# Substitutions in an antibody Fv against a Coriobacteriia protein

The starting design is an antibody Fv directed at a large polyvalent protein-associated domain-containing protein from Coriobacteriia. All structures and binding outcomes here come from computation, not measurement.

Target sequence, possibly one domain of the protein: MRHFFMEIDGMTVTYGDIVKGRLCDTVPYYVERDDGEGDFDFAQGSLPTCTPAKSKGFAESELWDIESFMRDNMHNIYDQIRGEGAWA

Starting design: VH: EVQLVQSGAEVKKPGESLKISCKGSGYTGTNYLIGWVRQMPGKGLEWMGYILPKTSSTRYSEKFKVQVTISADKSISTAYLQWSSLKASDTAMYYCARQGGGYYMIGFLAVWGQGTLVTVSS VL: DIVMTQTPLSLSVTPGQPASISCRSSQSLVFAGEDSDPHWYLQKPGQSPQLLIYEVSNRASGVPDRFSGSGSGTDFTLKISRVEAEDVGVYYCMQSYQLRYTFGQGTKVEIK

In silico complex, binder last:
């Protein structure tokens, strides 16, 4: 299930549910941008590693920017997760 | 109980501006995405866009991106849909809806407002 | 954008008989190995749409168990096991797989 984090520079940043791990928990993240031709560029990775693991359509410099953004915003994403509600 | 109450029906002339509202109650209003949906007379549903009131971050359907502005006043749990210059083709029913089963959730439109009928005619 | 195609567009049903509505997407809606799309809404005459089924097969609160959703990939179905008079209206599927949501055209269900 995807959760909204931020819209920035034409990119929409979302994240998935916590994945429990033996050593640490991880959170998948997803970045989507319209390519201007009816399709989408995307990048996908996990917190806390932040480095994109899969991508399509982003330049290498843009992937570095995505990684840096995720590293700078990881705490804010964790705060949203801690504050998430559920259906009653 | 969770409710979305929209502003009343509007009758306007082409070229006039309009801002309609969607007020939420029964939940903390800043952390849920609020979407807008158009239904032209006799037609189906068209998703227009959404806003996260906490940050005012928005996402628009490409069709509506330059035609409307979506905004929110989180202090009163209210989202808005606004036109700077109405056209006759803007005549439709407009619904707001709260998204998802939890905070920040993208997806299904869980709670719907009653709709605001906008009529634009000479 | 993902196109959602519903069939039939209109359905006339004898009370007590089953009904089935198809929704087909122009691309797979499986996200990260999960079936999280589509969703189904019912708009009764003169009313706002209401959530009926979310994430393929989950009934919204208060929705009778005669409604069921199924499917995967690109082909999805809403079934009504026994149609009642209160089920009259237009049924819509919607995808949120992309962050630009799209609805199907709607299927009008009427009682014979």
């Amino acid at each position: 299930m995807r959760h909204f984090f931020m819209e920035i520079d034409g990119m929409t940043v979302t994240y998935g549910d916590i994945v429990k791990g033996r050593l640490c928990d991880t959170v998948p993240y997803y970045v989507e941008r319209d390519d201007g031709e009816g399709d989408f560029d995307f990048a996908q990775g996990s917190l806390p590693t932040c480095t994109p693991a899969k991508s399509k359509g982003f330049a290498e410099s843009e992937l570095w920017d995505i990684e840096s953004f995720m590293r700078d915003n990881m705490h804010n994403i964790y705060d949203q997760i801690r504050g998430e509600g559920a259906w009653a | 109980e969770v409710q979305l109450v929209q502003s009343g029906a509007e009758v306007k002339k082409p070229g006039e501006s309009l801002k309609i509202s969607c007020k939420g109650s029964g939940y903390t209003g800043t952390n849920y995405l609020i979407g807008w949906v158009r239904q032209m007379p006799g037609k189906g549903l068209e998703w227009m866009g959404y806003i996260l009131p906490k940050t005012s971050s928005t996402r628009y359907s490409e069709k509506f991106k330059v035609q409307v502005t979506i905004s929110a006043d989180k202090s009163i749990s209210t989202a808005y849909l606004q036109w700077s210059s109405l056209k006759a083709s803007d005549t439709a029913m407009y619904y707001c809806a709260r998204q998802g089963g939890g905070y920040y959730m993208i997806g299904f439109l869980a709670v719907w407002g009653q709709g605001t009928l906008v009529t634009v005619s000479s | 954008d993902i196109v959602m195609t519903q069939t039939p567009l209109s359905l006339s049903v004898t009370p007590g008989q089953p009904a089935s509505i198809s929704c087909r997407s122009s691309q797979s809606l499986v996200f990260a190995g999960e079936d999280s799309d589509p969703h189904w809404y019912l708009q009764k005459p003169g009313q706002s749409p209401q959530l009926l089924i979310y994430e393929v097969s989950n009934r919204a609160s208060g929705v009778p168990d005669r409604f069921s959703g199924s499917g995967s990939g690109t082909d999805f179905t809403l079934k009504i096991s026994r149609v009642e008079a209160e089920d009259v209206g237009v049924y819509y599927c919607m995808q949120s797989y992309q962050l630009r949501y799209t609805f199907g055209q709607g299927t009008k269900v009427e009682i014979k």

Binder residues carry H: for the heavy chain or L: for the light chain, and target residues have no prefix. Numbering runs sequentially along each chain rather than following an antibody scheme.

CDR-H3 lies along the target's N-terminus, where H:Y104 and H:I106 form backbone-to-backbone hydrogen bonds with F4 and R2, respectively. In CDR-H2, H:Y50, H:L52 and H:S57 gather around F4, while H:R59 forms salt bridges with E7 and D34. The light chain sets L:F31 against R2 and Y30, rests L:L99 on T12 and E32, and pairs L:R100 with D34. Each variant is made from the best design so far, the incumbent, and compared with it.

1. L:Y97M comes out ahead in the prediction and becomes the incumbent. This CDR-L3 residue hydrogen-bonds to target R2 through its backbone, whether it is tyrosine or methionine. The contact is unchanged, so it does not explain the gain.

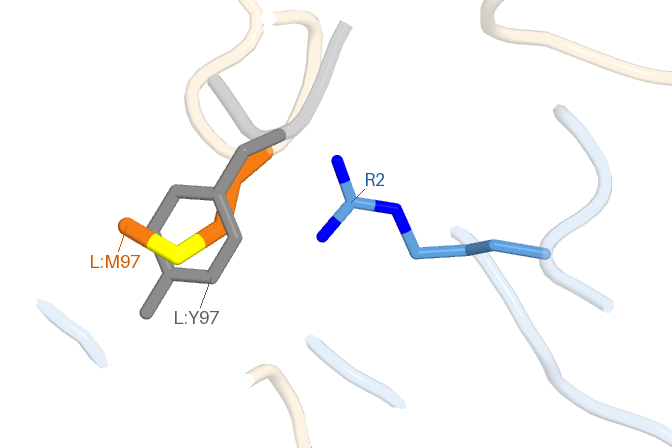
L:Y97M beside target R2, with the old side chain gray, the new one orange and the target blue. In every panel, a dashed line is a polar contact in that particular model; the description keeps to bonds found in a majority of the models.

2. H:Y50F/H:R59G/H:Y104D is far inferior by the score and is dropped. The variant cannot be placed reliably, so only the old contacts offer clues. H:Y50 touches F4, H:R59 engages E7, E32, D34 and T12, and H:Y104 rests against target H3, Q80 and E84. Removing a positive charge and adding a negative one near acidic residues is plausibly costly, but no substitution can be blamed individually.

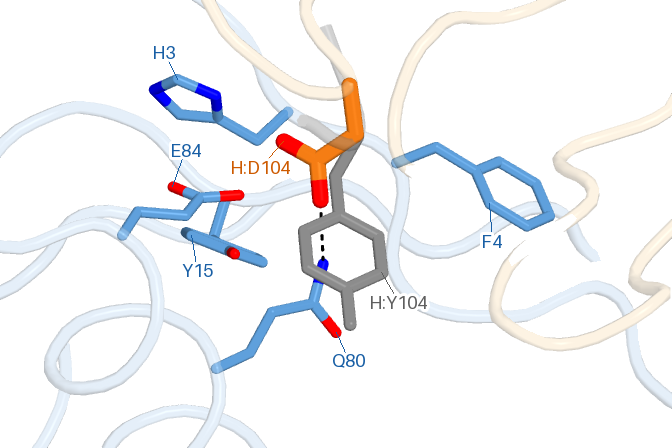
H:Y104D with target H3, F4, Y15, Q80 and E84.

3. With H:G102M/H:Y104F/H:M105L, predicted affinity falls sharply, and the incumbent stays. In its CDR-H3, H:G102 has no regular partner, H:Y104 lies against target H3, Q80 and E84, and H:M105 touches M1. No dependable pose emerges for the variant. The cause could be the lost flexibility of glycine, the missing tyrosine hydroxyl, the branching of leucine, or a combination.

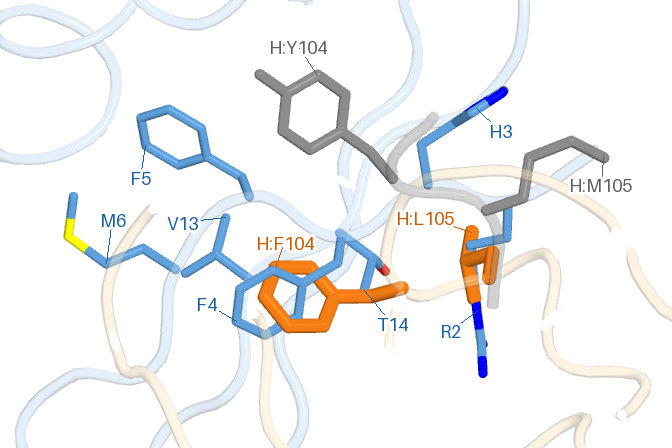
H:Y104F/H:M105L laid onto the earlier pose, with target R2 through M6, V13 and T14.

4. H:L52V comes out far behind in the prediction and is not kept. The leucine in CDR-H2 touches F4, and with valine the complex has no trustworthy arrangement. Valine is also hydrophobic but is shorter and branches closer to the backbone, so it may fit F4 poorly in these surroundings.

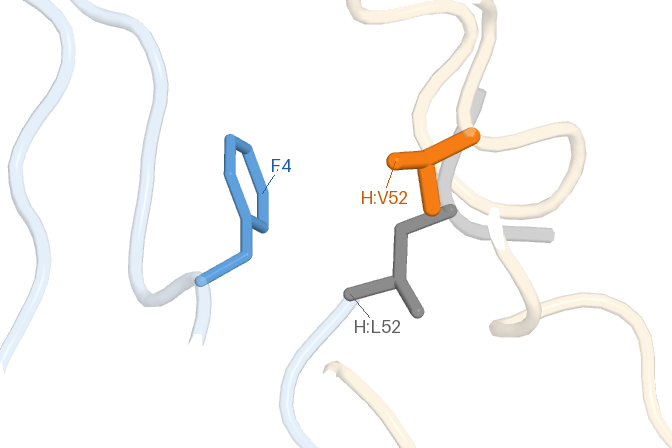
H:L52V beside target F4.

5. Predicted affinity rises with H:G29F/H:Y50D, and both substitutions are carried forward. Position H:29 in CDR-H1 has no lasting target contact before or after. Aspartate at H:50 gives up the tyrosine's contact with F4, and H:R59 now lies against that ring, losing its bonds to T12 and D34. L:L99 also gains F40 and loses a backbone hydrogen bond to E32. The benefit may come from repacking around F4 or from an indirect effect of the new phenylalanine.

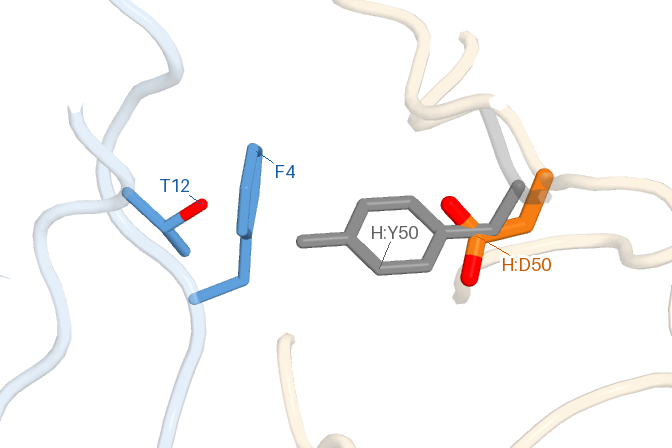
H:Y50D with target F4 and T12.

6. H:L52V/H:S57T is much inferior by the score, leaving the incumbent in place. Valine still reaches F4. The serine at H:57 touches F4 and hydrogen-bonds to the E7 backbone, whereas threonine only leans on E7. The binder shifts, and H:R59 leaves F4 as well, suggesting that these β-branched residues disturb the cluster around the ring.

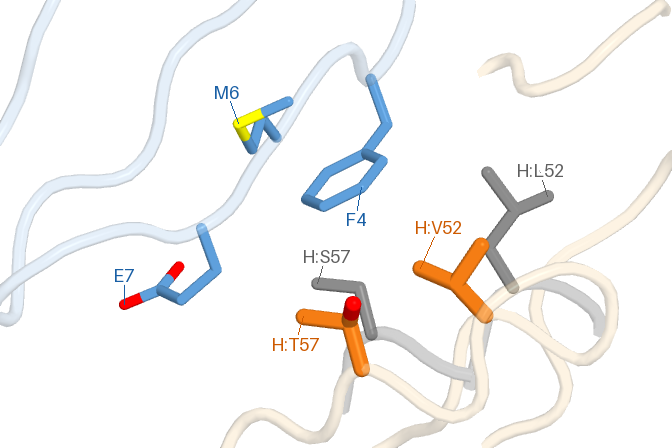
H:S57T/H:L52V with target F4, M6 and E7.

7. H:L52V, now in the presence of H:F29 and H:D50, comes out behind in the prediction and is set aside. Valine keeps the F4 contact, but H:S57 and H:R59 lose theirs, and the serine's bond to E7 disappears. New CDR-H3 contacts with target M1, H3 and F4 apparently do not compensate. The loss is milder than in variant 6, which suggests that H:S57T adds a cost there.

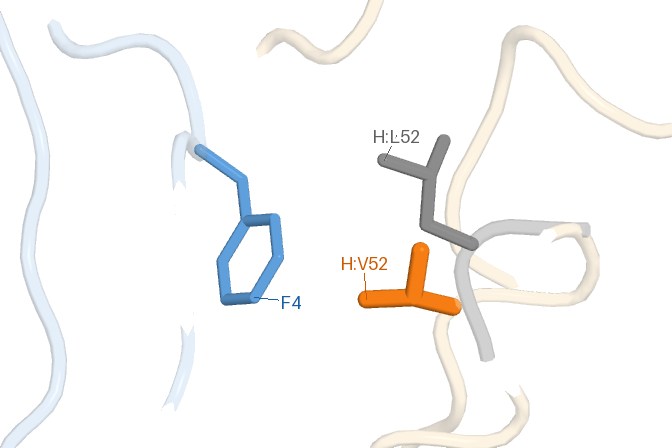
H:L52V and target F4.

8. For H:Y104L/L:E55G/L:R100S, predicted affinity falls steeply, and the incumbent holds. The substitutions remove the aromatic ring next to Q80 and E84, a glancing CDR-L2 contact with M1, and the arginine that pairs with D34. The variant's placement is too uncertain to interpret. Every variant altering H:Y104 fares badly, but each carries other changes too.

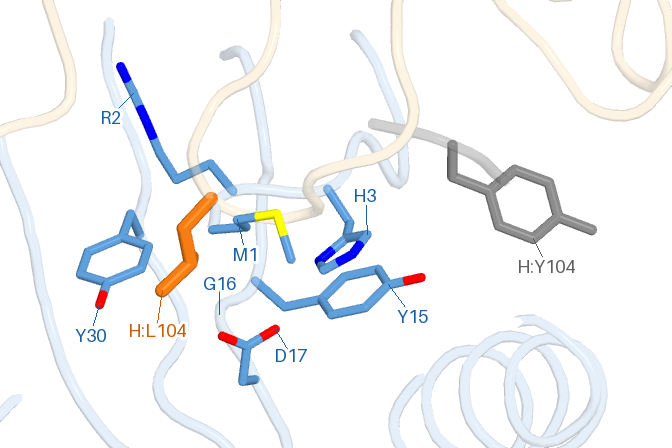
H:Y104L laid onto the earlier pose, with target residues including M1, R2, H3 and Y15.

9. L:L99I comes out about level in the prediction, so leucine stays. Both isomers rest against F40 from CDR-L3, and elsewhere H:Y103 picks up G83. This spot seems to tolerate a change in branching when size and hydrophobicity are preserved.

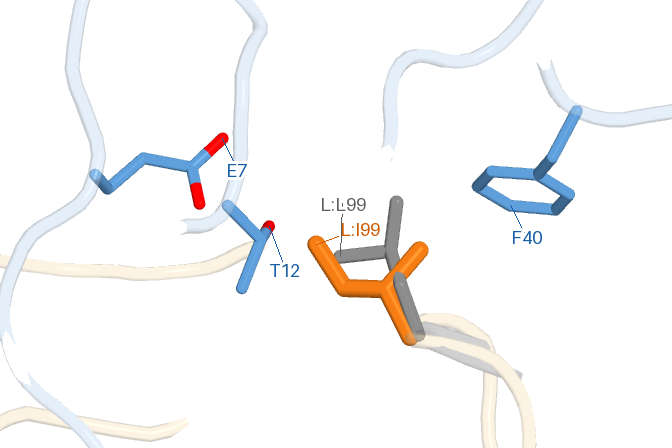
L:L99I with target E7, T12 and F40.

10. H:M105S/H:F108Y/L:L99V is inferior by the score and is discarded. Serine at H:105 keeps the M1 contact and adds a hydrogen bond to target H3. Valine at L:99 touches T12 and E32 as well as F40, while neither aromatic residue at H:108 engages the target consistently. These contacts do not explain the loss, and they show that extra partners need not mean a better prediction.

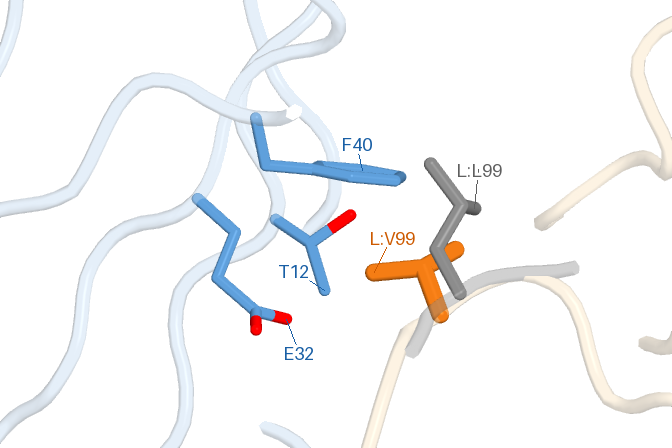
L:L99V with target T12, E32 and F40.

11. H:G101S is superior by the score and joins the incumbent. Neither residue contacts the target steadily, yet H:Y103 gains G83, L:Q98 hydrogen-bonds to D39, and L:L99 reaches E32. Serine permits fewer backbone conformations than glycine, so it may help by steadying CDR-H3.

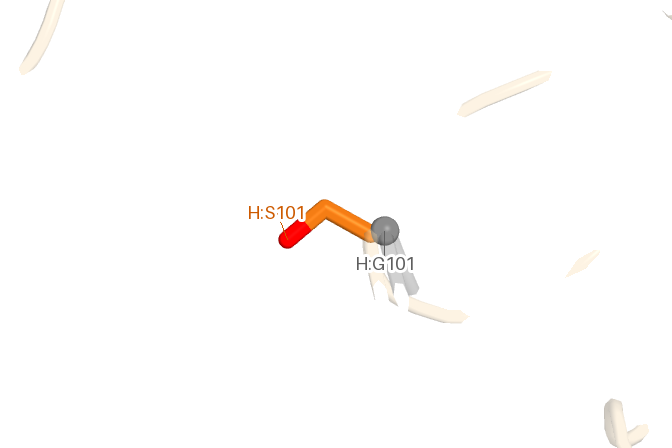
H:G101S, with no target residue near enough to draw.

12. H:I106V/L:A60F/L:L99K comes out far behind in the prediction and is rejected. In the incumbent, H:I106 fits against R2 and F4, L:L99 meets T12, E32 and F40, and L:A60 has no regular partner. The variant yields no reliable structure of the complex. Shortening the isoleucine or putting a charge beside F40 could spoil the fit, although an indirect effect of L:A60F cannot be excluded.

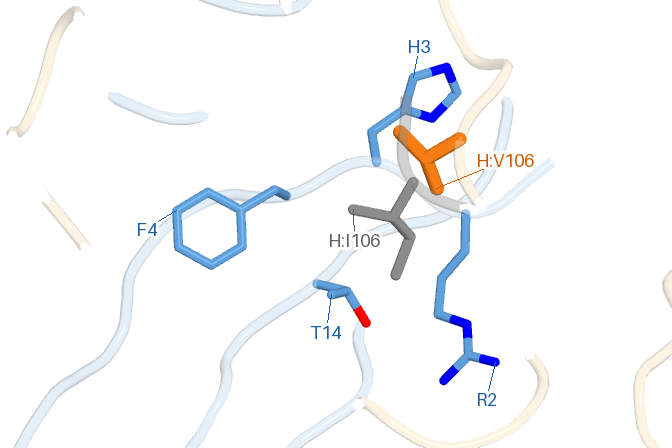
H:I106V laid onto the earlier pose, with target R2, H3, F4 and T14.

13. With the reversion H:D50Y, predicted affinity falls, so the incumbent keeps aspartate. The tyrosine only grazes F4. H:R59 leaves that ring for bonds with E7, T12 and D34, while the hydrogen bonds from H:S57 to E7 and from L:S96 to R2 are lost. In this background, the smaller residue seems to let its neighbors settle better around F4.

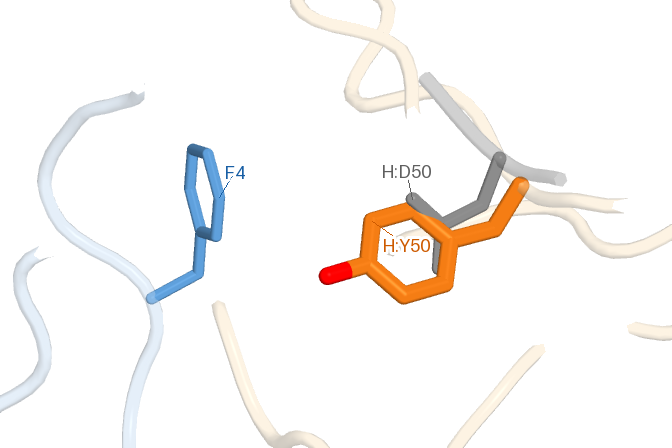
H:D50Y beside target F4.

14. H:Y103H is far inferior by the score and is not retained. The tyrosine in CDR-H3 lies against G83 and E84, while the histidine variant has no well-defined placement. As this is a lone substitution, the loss belongs to this position. Histidine's smaller, more polar ring probably cannot supply the same packing surface.

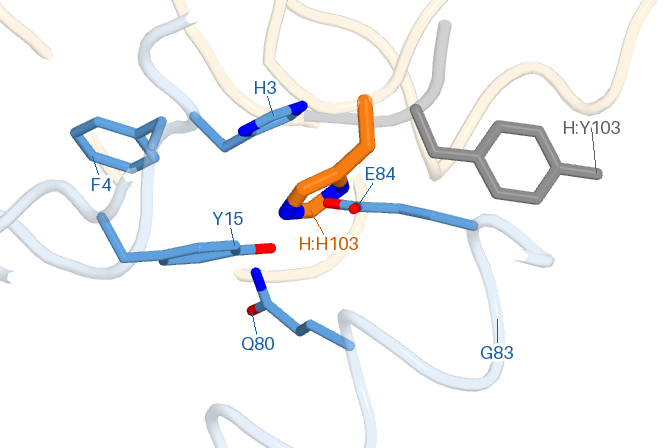
H:Y103H laid onto the earlier pose, with target residues including Q80, G83 and E84.

15. H:I106M makes predicted affinity fall a long way, and isoleucine stays. Isoleucine nestles against R2 and F4 while its backbone bonds to that of R2. Methionine holds no steady contact, the binder moves, and H:Y103 and H:Y104 lose G83 and E84, respectively. A β-branched side chain favors an extended backbone, which may matter for this pairing, though variant 12 gives no assurance that valine would serve.

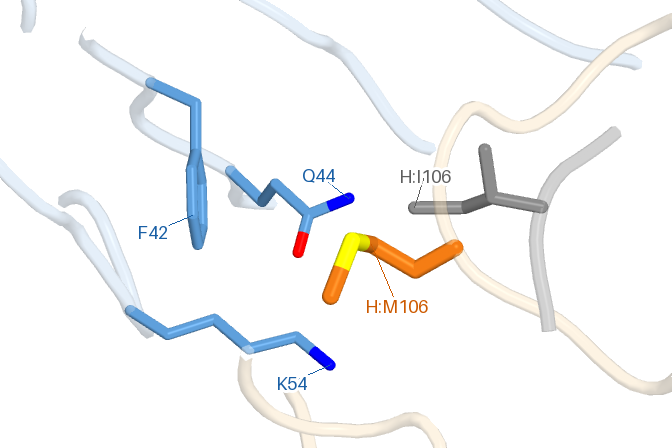
H:I106M with the old binder laid onto the new pose, near target F42, Q44 and K54.

16. H:D50Y/H:L52V/L:P38L comes out ahead in the prediction and becomes the incumbent. The pose shifts, with H:Y50 hydrogen-bonding to T12 and H:V52 touching F4. H:R59 trades F4 for salt bridges with E32 and D34, and H:S57 loses both F4 and its bond to E7. Each heavy-chain substitution loses when made alone, so context matters. Position L:38 in CDR-L1 has no steady target contact either way. Replacing its proline may let the loop accommodate the new pose, but no variant isolates that change.

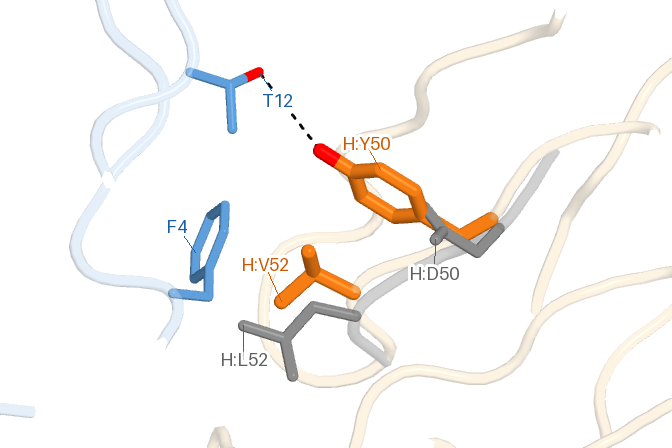
H:L52V/H:D50Y with the old binder laid onto the new pose, beside target F4 and T12.

Variant 16 is the best design overall, far ahead of the start in the prediction and with a confidently modelled interface. It differs from the start by H:G29F/H:L52V/H:G101S/L:P38L/L:Y97M.

Final design: VH: EVQLVQSGAEVKKPGESLKISCKGSGYTFTNYLIGWVRQMPGKGLEWMGYIVPKTSSTRYSEKFKVQVTISADKSISTAYLQWSSLKASDTAMYYCARQGSGYYMIGFLAVWGQGTLVTVSS VL: DIVMTQTPLSLSVTPGQPASISCRSSQSLVFAGEDSDLHWYLQKPGQSPQLLIYEVSNRASGVPDRFSGSGSGTDFTLKISRVEAEDVGVYYCMQSMQLRYTFGQGTKVEIK

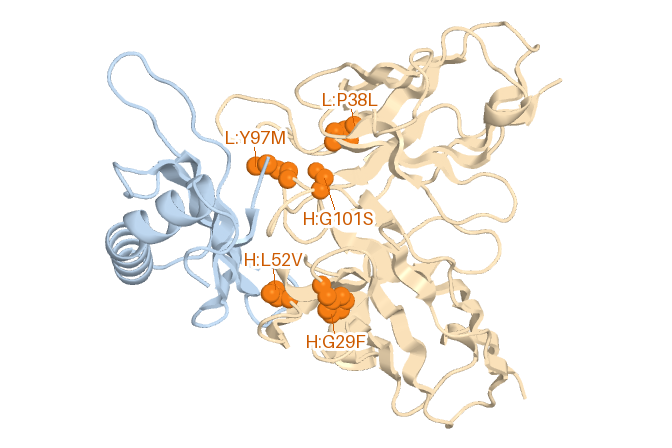
The whole final complex, with the target pale blue, the binder pale orange and side chains that differ from the start as orange spheres.

The predictions favor a binder that pairs its CDR-H3 backbone with target R2 and F4 and surrounds that segment with nonpolar surface. The clearest preferences are for isoleucine at H:106 and for tyrosine at H:103, which finally rests on Q80. Keeping H:Y104 and H:M105 also looks favorable, although that evidence comes from combined substitutions. In the final pose, H:L33, H:V52, H:Y104 and H:I106 enclose F4, while H:M105 and H:F108 help cover M1.

Around this core, the favored design matches charges, with H:R59, H:K65 and L:R100 facing the acidic E32 and D34 patch and L:D37 pairing with R2. Leucine or isoleucine suits L:99. The preferred residues at H:50 and H:52 depend on their surroundings, apparently including loop residues that do not touch the target, so they are best judged in combination. The predictions argue against histidine at H:103, methionine at H:106, threonine at H:57 alongside H:V52, and combinations that strip away H:Y104 and an interface arginine.